The starting design is a helical minibinder of 89 residues, modelled against a 4'-phosphopantetheinyl transferase domain-containing protein from Acidithiobacillus. Every structure and binding effect described here is computed, and none has been measured.

Target sequence: MPTLRPLQPMMLIGYDMQSLKEFKRKTALTRSLSVFTRQELNFCECRASAASSLAGIFCAKEAFIKAISSMHSTPAFMFTDIDVQHEPNGRPYLAIRSAISVFMSDQCLAADLSITHTADIAGAIVIVANKVMSNG

Starting binder: PSEPLSKEEVERLLALYKRMLKASTDERERIHLRMKIKAIRQGVVNNLTIGIKFIDAMLAMFGDDYDPDDPNLQELKAIFKDFKEREAR

Predicted structure:
């Protein structure tokens, strides 16, 4: 019997911005292991501006949540299921875990991340879209 | 391994988040409240550890932005305290 359901084409966009001054004021947030993974906190401790780097990571998590939250079938997930990691060249990317990772794989979804900073704000954009079939 | 939340505890938290959502005009807050309500309905918030982390994250994000006399904030803190006291037993 057919159990196949056509993949829904989709592009979901989320963005977030955060005042660095306001972010630094939230001292419970800047140390939270309910929001940040230990890897994220450790990474930012090694940076020249730890609070600015954490604000960018926070914006990335918020942008992903905004992008995916419009899907009715999305499983619930924690902040720490979204792990912002960095390539050796410093480029950030999302490592998604737990049930939300399985869900994204089942839906053939991938997430792309960009983080920027000015002196006063951190910002992030996340695009969640169907994986591009680039098989030649 | 964490103890399960009782049906009464889950219902108390769900009712609170629904009241907060009804009252909220802040888009970020509303998104997070909807995600937490979904988590409860999906059975994900089923033990003390997960419940404590869900409340703690919300308090960390929005505690400074709430009126300290807001009755919903006070109830959220009361639930948080109750969960933590039970976990410590």
């Amino acid at each position: 019997m057919p159990t196949l359901r056509p993949l829904q084409p989709m592009m979901l966009i989320g963005y977030d911005m955060q005042s660095l001054k306001e972010f630094k004021r939230k001292t419970a947030l800047t140390r939270s292991l309910s929001v940040f993974t230990r890897q994220e906190l450790n990474f930012c401790e090694c940076r020249a501006s730890a609070a600015s780097s954490l604000a960018g990571i926070f914006c990335a998590k918020e942008a992903f949540i905004k992008a995916i939250s419009s899907m009715h079938s999305t499983p619930a997930f924690m902040f720490t299921d979204i792990d912002v990691q960095h390539e050796p060249n410093g480029r950030p990317y999302l490592a998604i875990r737990s049930a939300i990772s399985v869900f994204m794989s089942d839906q053939c979804l991938a997430a792309d991340l960009s983080i920027t900073h000015t002196a006063d704000i951190a910002g992030a954009i996340v695009i969640v879209a169907n994986k591009v079939m680039s098989n030649g | 391994p964490s103890e399960p939340l009782s049906k009464e505890e889950v219902e108390r938290l769900l009712a609170l988040y629904k009241r907060m959502l009804k009252a909220s005009t802040d888009e970020r807050e509303r998104i997070h409240l909807r995600m937490k309500i979904k988590a409860i309905r999906q059975g994900v918030v089923n033990n003390l550890t997960i419940g404590i982390k869900f409340i703690d994250a919300m308090l960390a994000m929005f505690g400074d932005d709430y009126d300290p006399d807001d009755p919903n904030l006070q109830e959220l803190k009361a639930i948080f305290k109750d969960f933590k006291e039970r976990e410590a037993r």

The binder sits on the target through its second and third helices. On helix 2, R28 and H32 meet a polar patch formed by target D16, Q18 and E62, M35 rests on target F77, and K38 and Q42 hydrogen-bond to the backbone of a target loop. On helix 3, K53 and F54 lie against target M78, D56 hydrogen-bonds to target S34, M61 packs against target F58 and F79, and D65 pairs with target R25 and K26. Each mutant is compared with the parent sequence, the best design up to that point, and all substitutions are in the binder.

The first mutant, V44F, enlarges a loop valine that only grazes target A76. It is predicted to be strongly deleterious. The model finds no reliable placement for the binder, so the contacts offer no explanation.

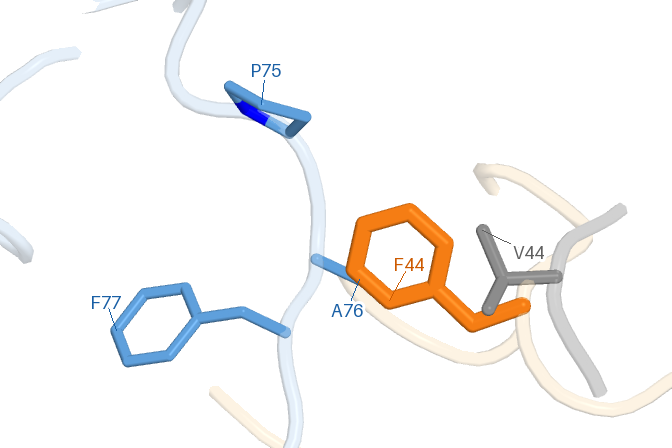
V44F beside target P75, A76 and F77, with the old side chain in gray, the new one in orange and target residues in blue. In every panel, a dashed line is a polar contact in that particular model; the description keeps to bonds found in a majority of the models.

K38H and Q42W together replace the side chains that hydrogen-bond to the target backbone, K38 at H72 and T74, and Q42 at A76. The pair is predicted to diminish binding sharply, leaving no well-defined complex. Histidine may lack the reach of lysine, or tryptophan may crowd the loop; the two effects cannot be separated.

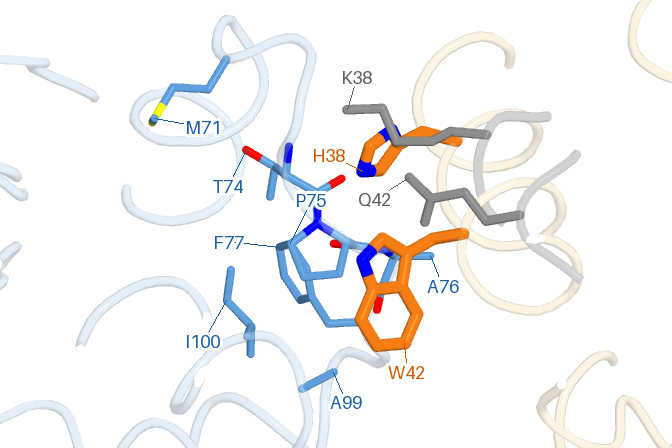
K38H and Q42W near target T74, P75, A76 and F77.

M35S shortens the methionine on target F77, while Q42L removes the amide that bonds to target A76. The predicted effect is neutral, and the parent sequence is retained. Serine scarcely reaches F77 and leucine finds no lasting partner, which suggests that neither original contact is essential here.

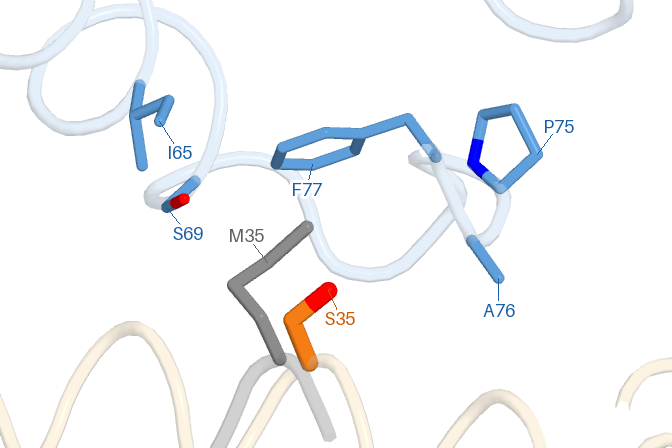
M35S near target I65, S69 and F77.

F54M exchanges the aromatic ring lying against target M78 for a flexible chain. By the model, this mutant is far less likely to bind, and its position is uncertain. Both residues are hydrophobic, so the ring's shape and rigidity probably matter, whether for meeting M78 or for bracing the binder itself.

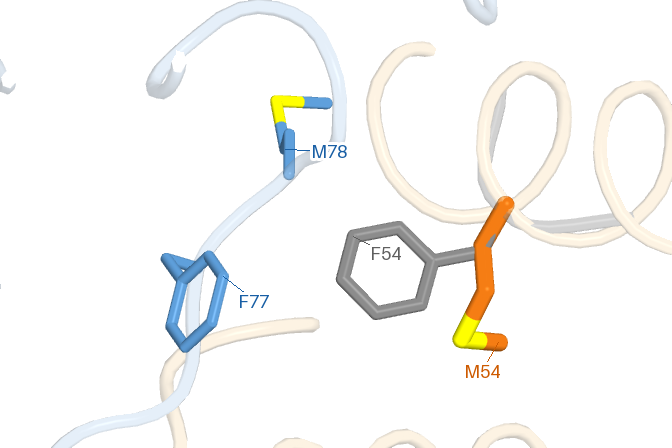
F54M beside target F77 and M78.

Binder R28 forms a salt bridge with target D16, hydrogen-bonds to Q18 and lies against E62. R28K, which keeps the charge, is predicted to be highly deleterious, with no dependable binding mode. Arginine's flat guanidinium group can engage several acceptors at once, and the shorter lysine presumably cannot span the same patch.

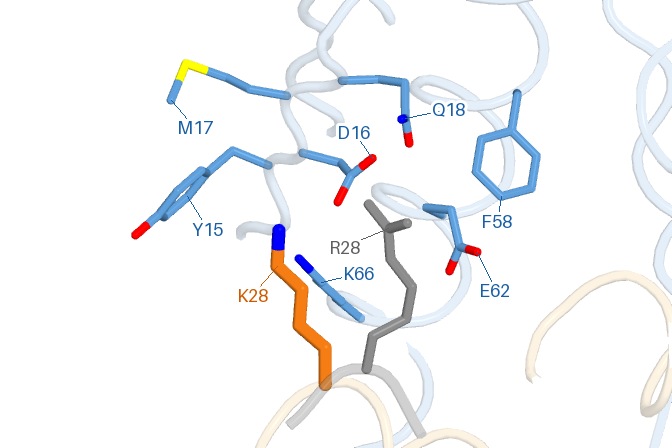
R28K among target D16, Q18 and E62.

Y17L alters a helix 1 tyrosine that makes no sustained contact with the target. It is predicted to boost binding greatly, and the mutant becomes the parent sequence. Leucine does not touch the target either, but binder M35 now packs against target I65, and binder Q42 against target P75. The effect appears indirect, perhaps arising from how the binder's helices settle together.

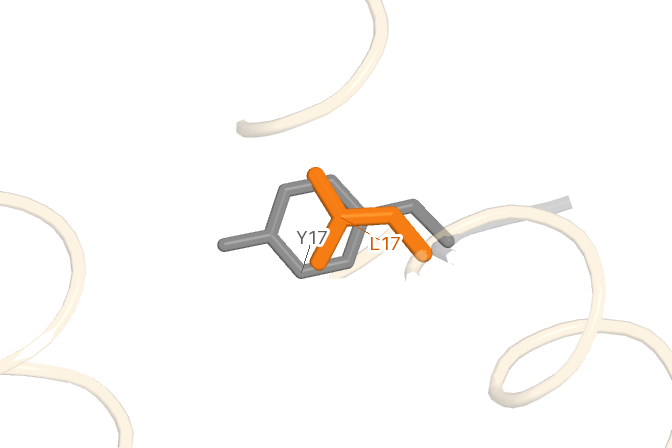
Y17L, with no target residue near enough to be shown.

In the new parent sequence, I31 rests against target K66 and V44 against target A76. Combining I31R with V44F is predicted to be beneficial, and both are carried forward. R31 forms a salt bridge with target E62 and still packs against K66, despite their like charges. F44 spreads over target A76, F77 and M78. Elsewhere, binder A60 gains contact with target L29, while binder Q42 leaves target P75 and binder K53 loses a hydrogen bond to target T80. Charge pairing and wider nonpolar contact could both contribute. Since V44F fared poorly in the starting design, its effect seems to depend on the accompanying sequence.

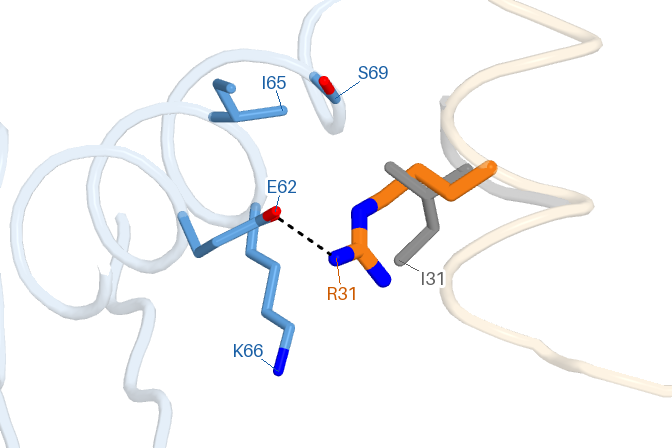
I31R beside target E62, I65, K66 and S69.

M35R puts a charge on the side chain that packs against target I65. Predicted binding is severely diminished, and no convincing complex emerges. Given that serine was tolerated earlier, the likely problem is fitting a long, charged group against a nonpolar surface, more than losing methionine.

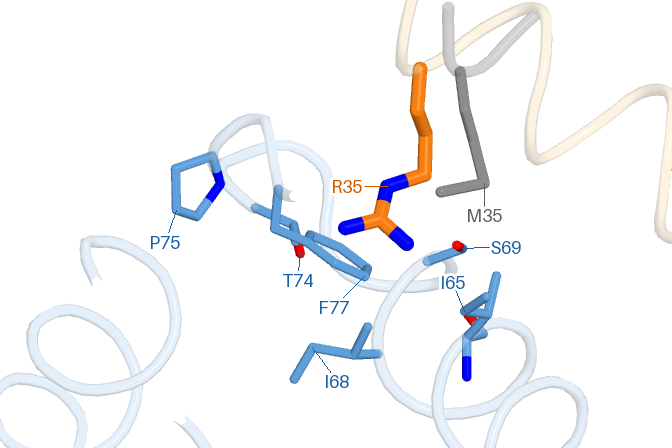
M35R near target I65, S69 and F77.

R31Y gives up the arginine that pairs with target E62 and lies along K66. The model rates it neutral, so arginine stays. Tyrosine packs against target I65 and K66 and hydrogen-bonds to the I65 backbone. Nearby contacts reshuffle: binder R28 and K53 regain hydrogen bonds, for instance, while binder F54 leaves target M78. The salt bridge seems replaceable when other interactions compensate.

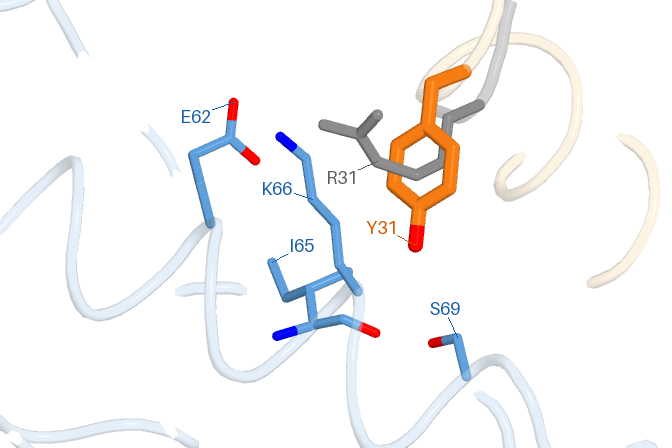
R31Y beside target E62, I65 and K66.

R31M removes the same salt bridge, and A60S adds a hydroxyl where alanine meets target L29. This double mutant is much less likely to bind, by the model. The binder shifts, bringing M31 against target M17, T116, I121 and A122 and leaving S60 without a steady partner. Either the lost polar anchor or the added polarity beside L29 could be responsible.

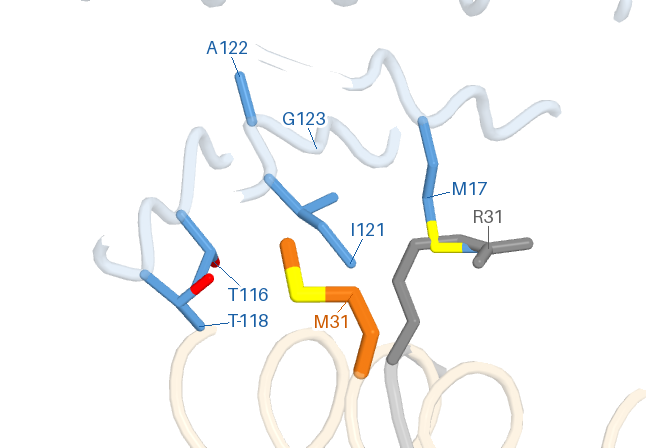
R31M near target M17, T116, I121 and A122.

A60V places a larger nonpolar group at the contact with target L29. It is predicted to be neutral and is not adopted. Valine touches target A28 and S32 as well as L29, so there appears to be room for it, though filling that room brings no evident gain.

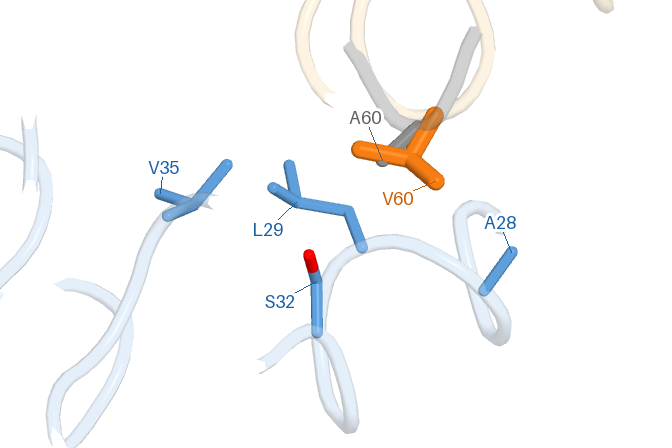
A60V beside target A28, L29 and S32.

The next mutant combines M35R and A60V, at the contacts with target I65 and L29 respectively. The prediction is strongly deleterious, with no settled placement. Because A60V alone is neutral and M35R alone is damaging, the arginine is the probable cause.

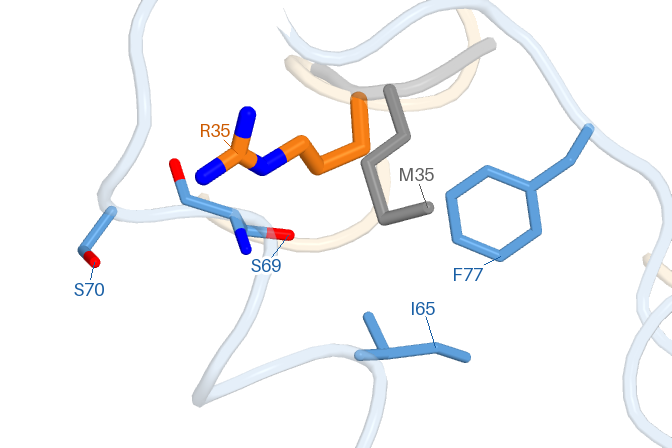
M35R near target I65, S69, S70 and F77.

R41K swaps basic residues at a helix 2 position with no persistent target contact. Predicted binding is essentially unchanged, and the parent sequence stands. Lysine also stays clear of the target. The contrast with R28K suggests that how conservative a substitution is depends on the work the side chain does.

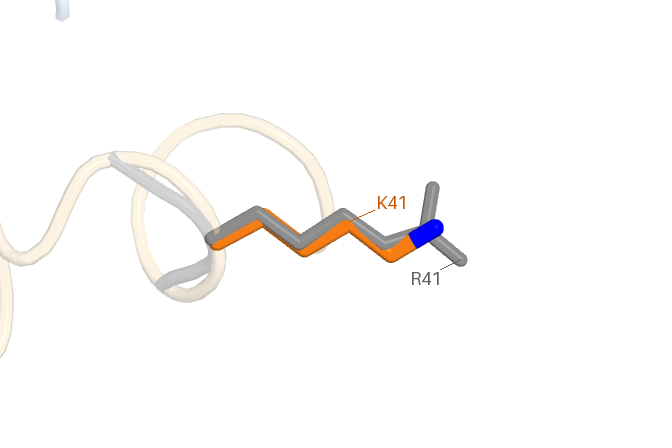
R41K, with no target residue in range.

F44L trims the ring covering target A76, F77 and M78, and K53E reverses the charge of another residue lying on M78. Together they are predicted to diminish binding greatly, and the model cannot place the binder with confidence. Both may disturb packing around M78, but neither is tested alone.

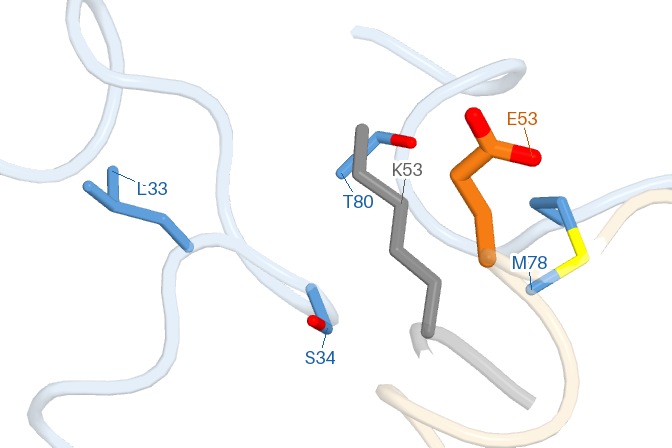
K53E near target S34, M78 and T80.

K36M removes a charge from helix 2, at a lysine with no regular partner on the target. It is predicted to be deleterious. Methionine makes no steady contact either, so the interface does not account for the loss.

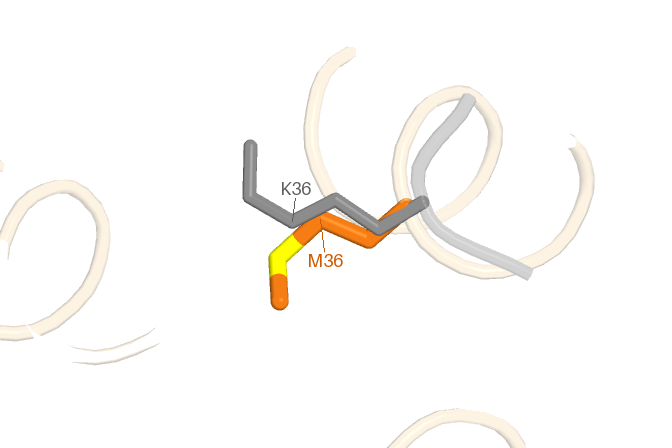
K36M, with no target residue close by.

A60R replaces the small side chain against target L29 with a long, charged one. The mutant is less likely to bind, by the model. It adopts a different binding mode, in which R60 hydrogen-bonds to the backbone of target N130 and packs against V132. Arginine may be too large or too polar for the spot that accepts alanine and valine.

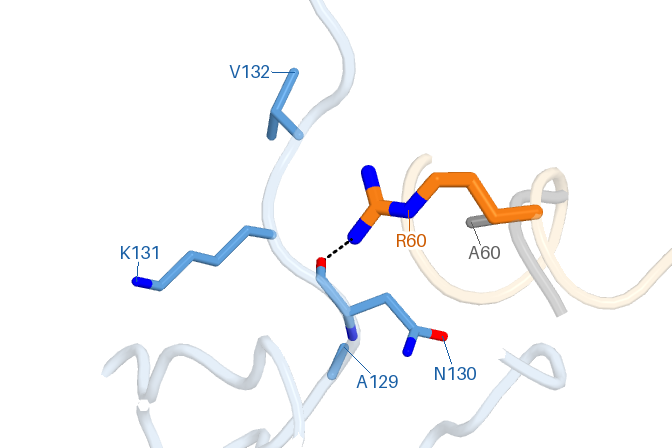
A60R beside target N130, K131 and V132.

R31W introduces a bulky indole in place of the arginine at target E62 and K66. It is predicted to be strongly deleterious. The binder shifts and W31 holds no steady contact, while binder R28, M35 and K38 lose interactions with target E62, I65 and T74 respectively. Tyrosine is tolerated here, so the broader ring or the lack of a well-placed polar tip is a likelier cause than aromaticity itself.

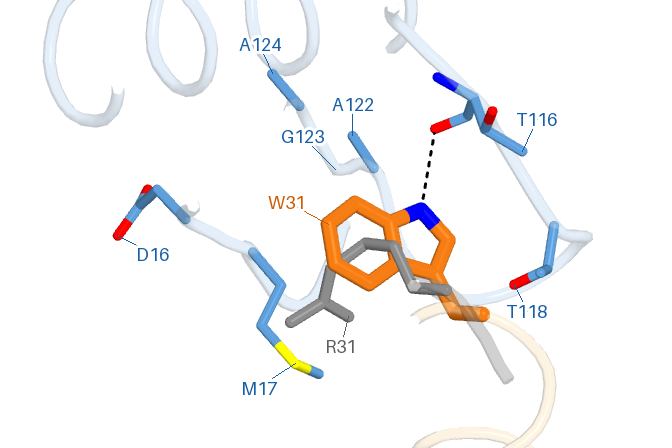
R31W near target D16, M17, T116 and A122.

The best design overall carries Y17L, I31R and V44F. Its interface is modelled with confidence, and it is predicted to be far more likely to bind than the starting design.

Final binder: PSEPLSKEEVERLLALLKRMLKASTDERERRHLRMKIKAIRQGFVNNLTIGIKFIDAMLAMFGDDYDPDDPNLQELKAIFKDFKEREAR

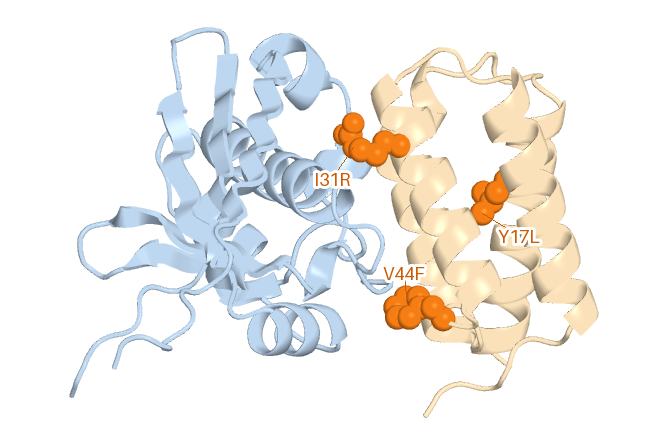
The final complex, with the target in pale blue, the binder in pale orange and the substituted side chains as orange spheres.

For this target, the predictions favor a binder that joins a polar anchor to well-fitted nonpolar packing. The acidic target residues D16 and E62 call for arginine at binder position 28, supported by arginine or tyrosine at 31. The target loop from A76 to M78 suits phenylalanine at binder position 54 and, in the company of L17 and R31, at 44. Binder position 35 accepts methionine, or serine in the one setting tried, and position 60 accepts alanine or valine. Binder K38 and K53, changed only in unfavorable pairs, are best kept, as are the untested contacts made by H32, D56, M61 and D65. The predictions argue against lysine at binder position 28, tryptophan at 31, methionine at 54 and arginine at 35 or 60. Away from the interface, they favor leucine over tyrosine at binder position 17 and lysine over methionine at 36.